A binder to this site had to cover small, nonpolar helical side chains while also accommodating the hydroxyls and charges among them. Burying hydrocarbon is generally favorable, but burying a polar group without a partner carries a cost. The target was a phospholipid transport system transporter-binding protein from Undibacterium, and the binder was a nanobody, numbered here sequentially along its chain. All structures and binding effects were computed, not measured.

Target: MYTVTGELSHDNANAVVAAGLSAIAAGQSAFDLSALTKIDSSAVAVMIAWQRQAIQKGVQLQFSGYSASLLSLLALYGLNEQFQLHTPERH

Starting nanobody: QVQLQESGGGLVQAGGSLRLSCVASGRLSSDVLTVWFRQAPGKERKFVAAIWDDAALYAESVKGRFTISRDNAKNTVHLQMNSLKPEDTAVYYCHSKDFSTDRAYWGKGTQVTVSS

This is the structural model for those sequences.
């Protein structure tokens, strides 16, 4: 489980992208978005960059801890079906 | 105000190719997400492809046949459509979000018709 931290702004998005790309390179595929402090449309661009890398590695990314506002942003861009969005469940 | 204009649509036989262009009429920053959608008659608008920086995503139905690319020098995003099928018939729209200005833009759409 890779926990994504920080806020997403256009100035910060590159750092968030890079950290997630390193996690994918290290073999992590479950991304927890619950620690993000601010989400705007830049989150969509960040997720696109992560998903491209995951596809290149043949990895299926799974996202949890996302907010209703993130779901709305993804739907606005028609991208909601491009990502595996998991509701947290017991294990 | 920046506006997007699609071009390159038209009538083509199945198996053919078209190259769509989405040109911005004003200045966009280097930090832009561009998405192509399509809408077939009587259907909901659907995602086709997106590009941000050098990262591109594709709907499964177009993977391997369509390529999205960006030419920053010409302020243009292209959608190269190969191996076209009648199922690709739709109005194609481009949408851009410029994250530096927080502004979003839509094109008017271009018709693509693929005959069998």
């Amino acid at each position: 489980m890779y926990t994504v931290t920080g806020e997403l702004s256009h100035d910060n998005a590159n750092a968030v992208v890079a950290a997630g790309l390193s996690a994918i390179a290290a073999g992590q595929s479950a991304f927890d978005l619950s620690a993000l402090t601010k989400i705007d449309s830049s989150a969509v661009a960040v997720m696109i960059a992560w998903q491209r890398q995951a596809i290149q590695k043949g990895v299926q990314l799974q996202f949890s801890g996302y907010s209703a506002s993130l779901l709305s942003l993804l739907a606005l861009y028609g991208l909601n079906e491009q990502f595996q969005l998991h509701t947290p469940e017991r294990h | 105000q920046v506006q997007l204009q699609e071009s390159g649509g038209g009538l083509v036989q199945a198996g053919g190719s078209l190259r769509l262009s989405c040109v911005a009429s004003g200045r966009l920053s280097s930090d832009v997400l561009t998405v192509w959608f399509r809408q077939a008659p009587g259907k909901e608008r659907k995602f086709v492809a997106a590009i941000w920086d050098d990262a591109a995503l594709y709907a499964e139905s177009v993977k391997g046949r369509f390529t999205i690319s960006r030419d920053n020098a010409k302020n243009t995003v292209h959608l190269q459509m190969n191996s076209l099928k009648p199922e690709d018939t739709a109005v194609y729209y481009c949408h851009s979000k410029d994250f530096s200005t927080d502004r979003a833009y839509w094109g008017k759409g271009t018709q693509v018709t693929v005959s069998s």

In the starting model, the binder's CDR2 lay against target Ala45, Ile48, Ala49 and Arg52, while CDR1, CDR3 and framework Phe37 met target Tyr77. This design was the first baseline.

## Round 1: Y58K, F99M

Modelling placed Y58K with F99M level with the baseline. In CDR2, either side chain at 58 only grazed target Gln82. In CDR3, Met99 kept target Ser41 and Ser42 but lost Ala45. Binder Lys97 moved from target Tyr77 to Ser41, and binder Leu33 left target Ile48. Neither mutation was kept.

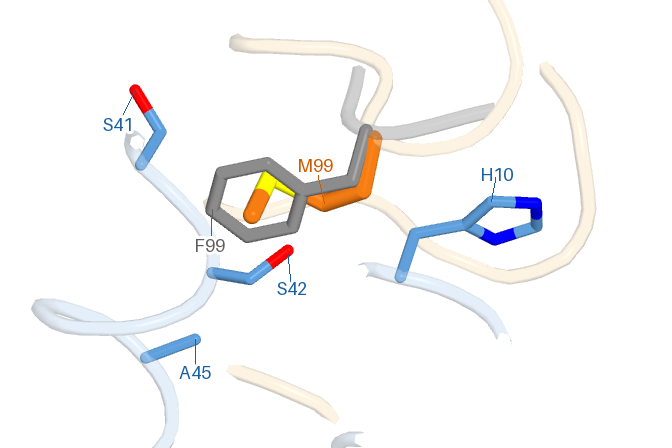
F99M near target Ser41, Ser42 and Ala45, with the old side chain gray, the new one orange and target residues blue. Each close-up shows one of several predicted models, with close polar atoms joined by dashes; a bond that most other predictions lack is treated as absent in the text.

## Round 2: L33I, F99I, S100V

Together, L33I, F99I and S100V produced tighter predicted binding than the baseline. In CDR1, Ile33 kept target Tyr77 and traded Ile48 for Ser41, Val44 and Ala45. Binder Ile99 gave up target Ala45, while Val100 settled against target His10, which serine had hardly reached. Compact, branched side chains may have fitted this surface better, though their shares could not be separated. All three entered the baseline.

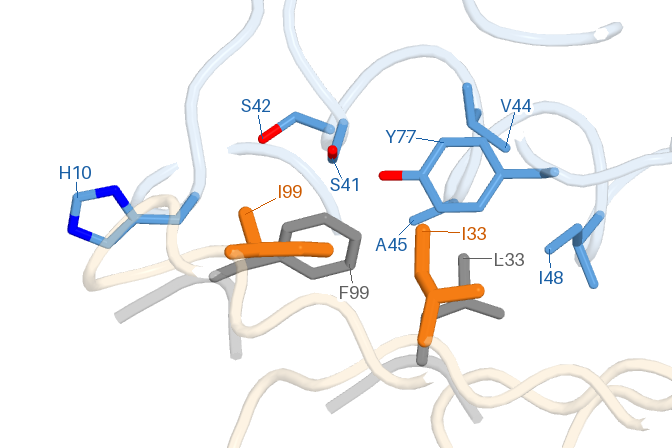
L33I and F99I beside target Ser41, Ser42, Val44, Ala45 and Tyr77.

## Round 3: W52F, K97H, V100S

With W52F, K97H and V100S, modelled binding dropped. Binder Trp52 had spanned target Ala13, Val17, Ala45 and Ala49, whereas the smaller phenylalanine met Ala45 and Ile48. Binder Ser100 largely withdrew from target His10. The lost packing probably outweighed a new hydrogen bond from binder His97 to target Tyr77.

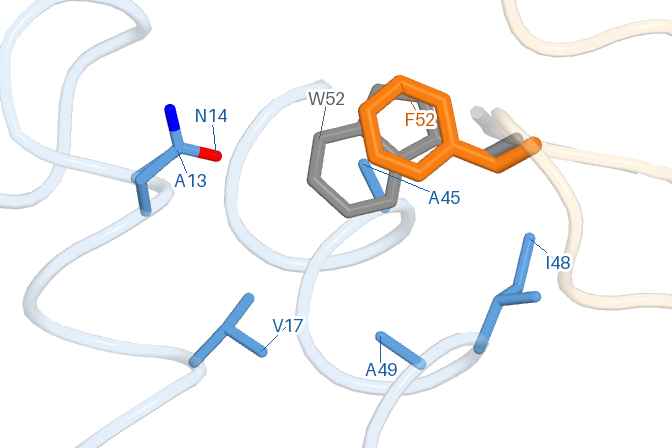
W52F among target Ala13, Val17, Ala45, Ile48 and Ala49.

## Round 4: W52F, A55S

For W52F with A55S, the predicted advantage went to the baseline. Binder Phe52 again missed target Ala13, Val17 and Ala49. Binder Ser55 kept alanine's partners, target Ile48, Ala49 and Arg52, but binder Leu57 lost Arg52. The smaller ring was a recurring suspect, although a hydroxyl beside nonpolar residues could also have hurt.

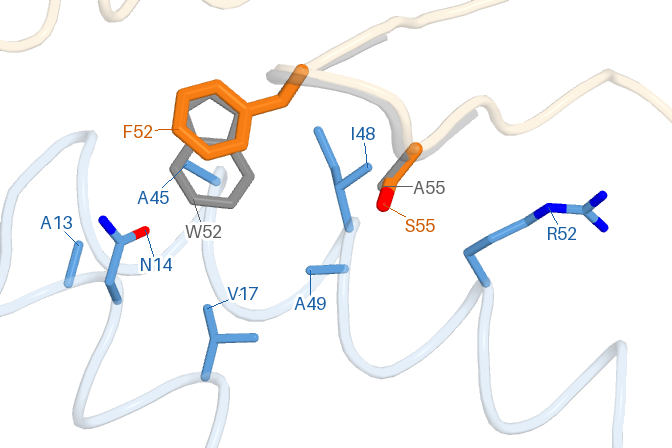
W52F and A55S near target Val17, Ile48, Ala49 and Arg52.

## Round 5: I33R, I99L

When I33R and I99L were applied, expected binding went down sharply. No reliable pose emerged, so the new contacts were unknown. A long, charged arginine plausibly fitted poorly where binder Ile33 had nestled against target Val44, Ala45 and Tyr77, but leucine may have contributed.

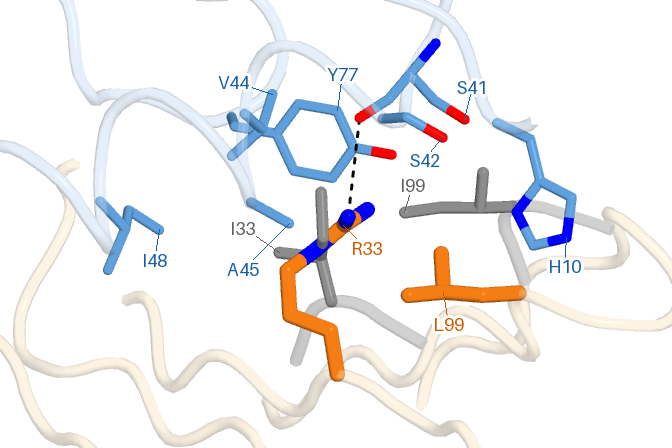
I33R and I99L beside target Ser41, Ser42, Val44, Ala45 and Tyr77.

## Round 6: T34S

According to the model, T34S left binding about the same. Neither side chain at this CDR1 position touched the target consistently, which may be why removing a methyl group mattered little. The baseline retained Thr34.

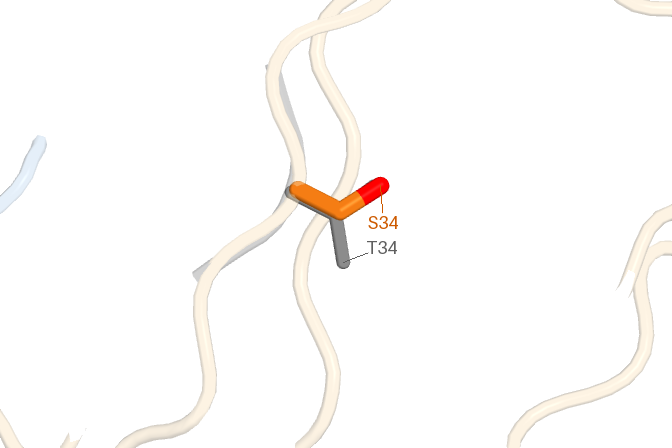
T34S, with no target residue close enough to be drawn.

## Round 7: L57G

The prediction put L57G far below the baseline, with no dependable pose. Binder Leu57 had rested on target Ile48, Gln51, Arg52 and Phe83. Glycine removed that hydrophobic side chain and may also have loosened CDR2. As a lone mutation, it pointed directly to this position's importance.

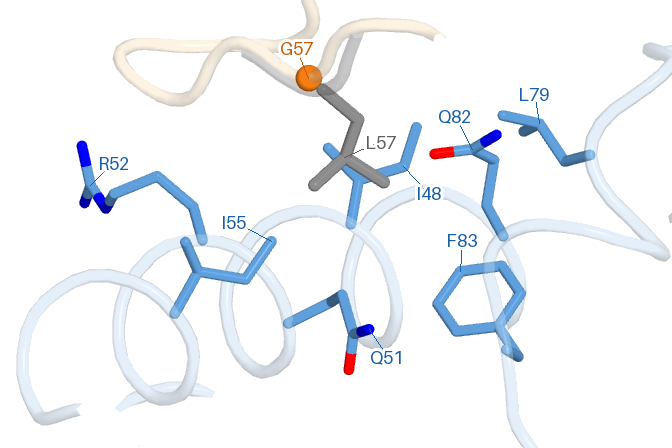
L57G laid onto the baseline's pose, near target Ile48, Gln51, Arg52 and Phe83.

## Round 8: A59G

A59G gave predicted binding equivalent to the baseline's and was not kept. Binder residue 59 only brushed target Gln82 in either form, so there was apparently little packing to lose.

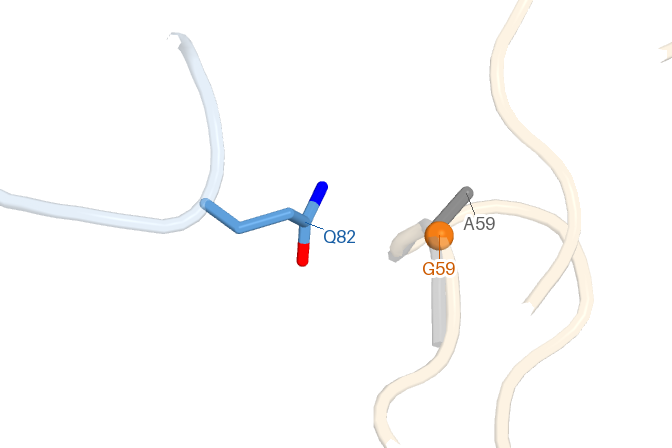
A59G next to target Gln82.

## Round 9: K97T

With K97T, computed binding rose. Binder Lys97 had simply leaned on target Tyr77, while threonine both packed against it and formed a hydrogen bond. Binder Asp102 gained hydrogen bonds to target Ser41, including its backbone, and binder Ile99 reached target His10. Replacing a long cation with a short hydroxyl side chain seemed to let CDR3 settle closer. Thr97 joined the baseline.

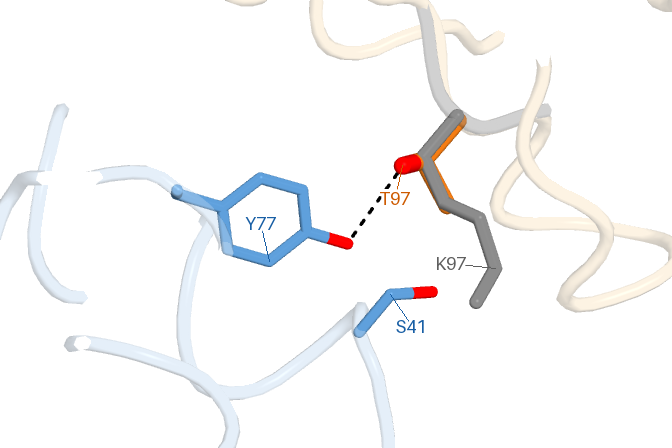
K97T beside target Ser41 and Tyr77.

## Round 10: A55I, V100S

Against A55I with V100S, the baseline held a large predicted advantage. Binder Ile55 touched the same target residues as alanine, but binder Asp54 lost its salt bridge to target Arg52, perhaps displaced by the added bulk. Binder Ser100 also let go of target His10. Either loss could have mattered.

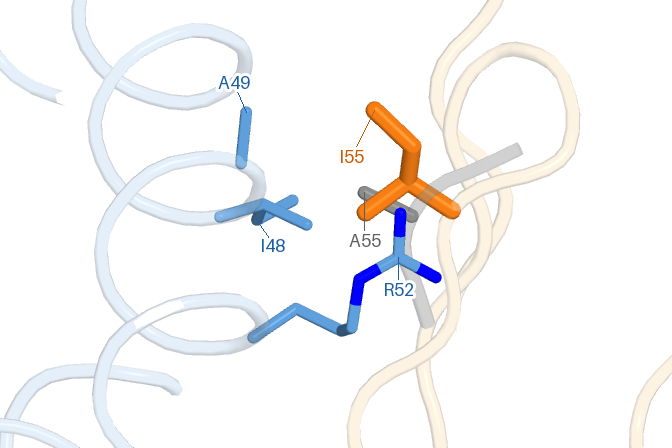
A55I against target Ile48, Ala49 and Arg52.

## Round 11: I33S, L57N

Applying I33S and L57N sent expected binding far down and left no trustworthy pose. Both put polar groups where binder hydrocarbon had been, facing target Val44 and Tyr77 from position 33, and Ile48 and Phe83 from 57. Weakened hydrophobic packing was the likely cause.

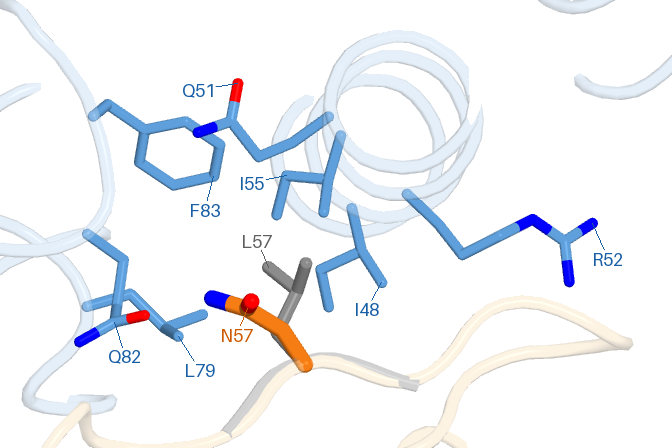
L57N laid onto the baseline's pose, near target Ile48, Gln51, Arg52 and Phe83.

## Round 12: W52Y, L57M, Y58F

In the model, W52Y, L57M and Y58F together greatly decreased binding. Binder Tyr52 lost target Val17 and Ala49, much as phenylalanine had. Binder Met57 kept target Ile48 and Phe83 but exchanged Gln51 and Arg52 for Gln82, while Phe58 remained peripheral. Binder Ile99 picked up target Ala45, evidently too little to compensate.

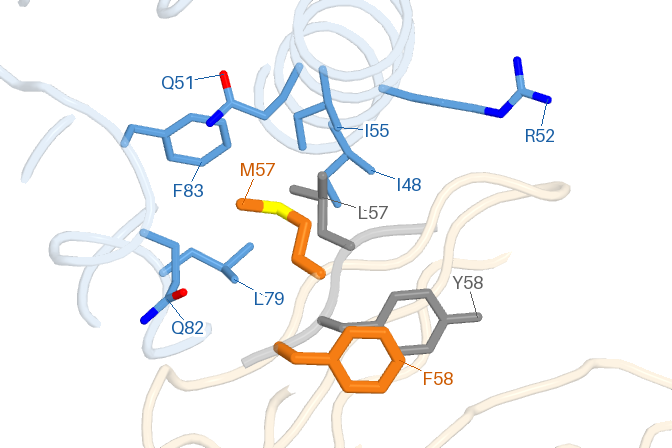
L57M and Y58F near target Ile48, Gln51, Arg52, Gln82 and Phe83.

## Round 13: I99F

Modelling ranked I99F far below the baseline and could not place the variant reliably. Binder Ile99 had contacted target His10 and Ser41. Phenylalanine had been accommodated here in the starting design, so its ring may have conflicted with the remodelled neighbors, though no contacts were available to confirm this.

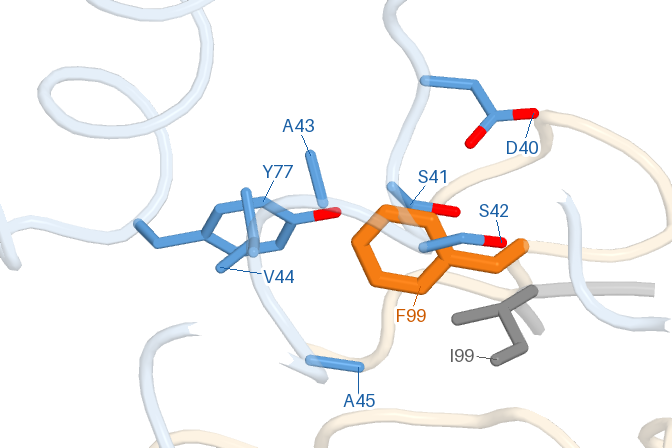
I99F laid onto the baseline's pose, near target Asp40, Ser41, Ser42 and Ala45.

## Round 14: A55D, Y58R

A55D with Y58R produced looser predicted binding. Binder Asp55 formed a salt bridge with target Arg52 but left Ile48, and binder Asp54 lost both its salt bridge and its backbone hydrogen bond to that arginine. The adjacent carboxylates appeared to compete for one partner. Binder Arg58 scarcely reached target Gln82.

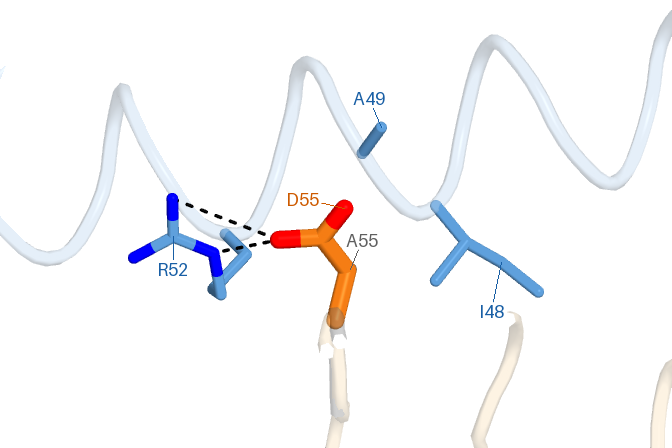
A55D beside target Ile48, Ala49 and Arg52.

## Round 15: T34S, V100T

With T34S and V100T, modelled binding rose, and both entered the baseline. Binder Ser34 still had no steady contact, and Thr100 lay against target His10 as valine had, so the contacts did not explain the gain. T34S had been neutral on an earlier baseline, tentatively pointing to threonine, which offers valine's shape with more polarity.

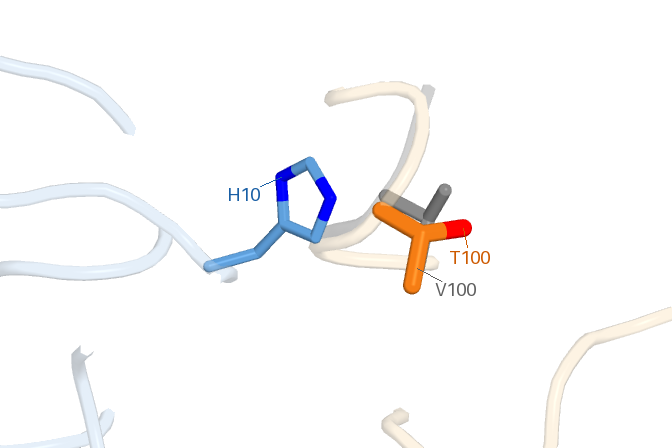
V100T next to target His10.

## Round 16: I33V, A50R, T100Y

For I33V, A50R and T100Y, the prediction strongly favored the baseline, and no credible pose was found. Valine shortened binder residue 33, tyrosine added bulk near target His10, and arginine put a large cation where binder Ala50 had skimmed target Ile48 and Leu79. Any of these could have been responsible.

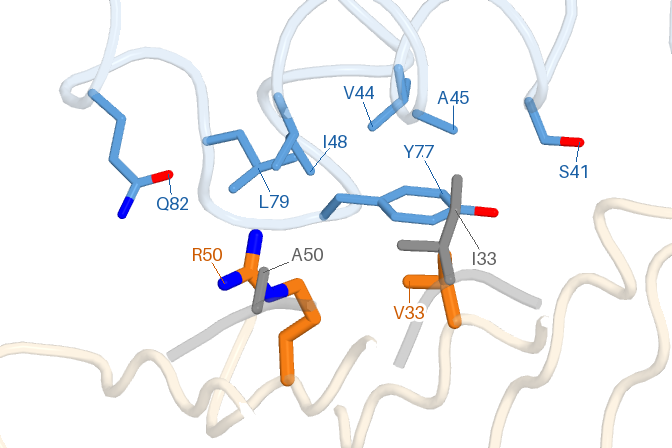
I33V and A50R near target Val44, Ile48, Tyr77 and Leu79.

## What the predictions favor

The best design came from round 15 and carried L33I, T34S, K97T, F99I and S100T. Its modelled interface was confident, and its predicted binding was far better than the start's.

Final nanobody: QVQLQESGGGLVQAGGSLRLSCVASGRLSSDVISVWFRQAPGKERKFVAAIWDDAALYAESVKGRFTISRDNAKNTVHLQMNSLKPEDTAVYYCHSTDITTDRAYWGKGTQVTVSS

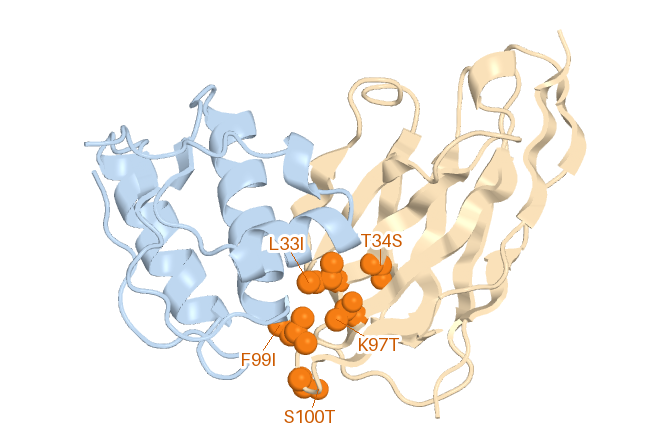
The final complex, with the target pale blue, the binder pale orange and side chains that differ from the start as orange spheres.

The predictions favored a hydrophobic core on the binder: Ile33 against target Val44, Ala45 and Tyr77, the broad ring of Trp52 over target Ala13, Val17 and Ala49, and Leu57 on target Ile48 and Phe83. Framework Phe37 and Phe47, never varied, covered target Tyr77 to Leu79. Small Ala55 left room for binder Asp54 to pair with target Arg52.

In CDR3, they favored short, branched side chains: Thr97 hydrogen bonding to target Tyr77, with Ile99 and Thr100 against target His10. Binder Asp102 bonded to target Ser41 despite the like charge of target Asp40 nearby.

The clearest things to avoid were glycine at binder position 57 and, in the remodelled CDR3, phenylalanine at 99. Combined mutations also argued, less directly, against polar or charged residues at 33, asparagine at 57, smaller rings at 52, and bulk or a second acid at 55.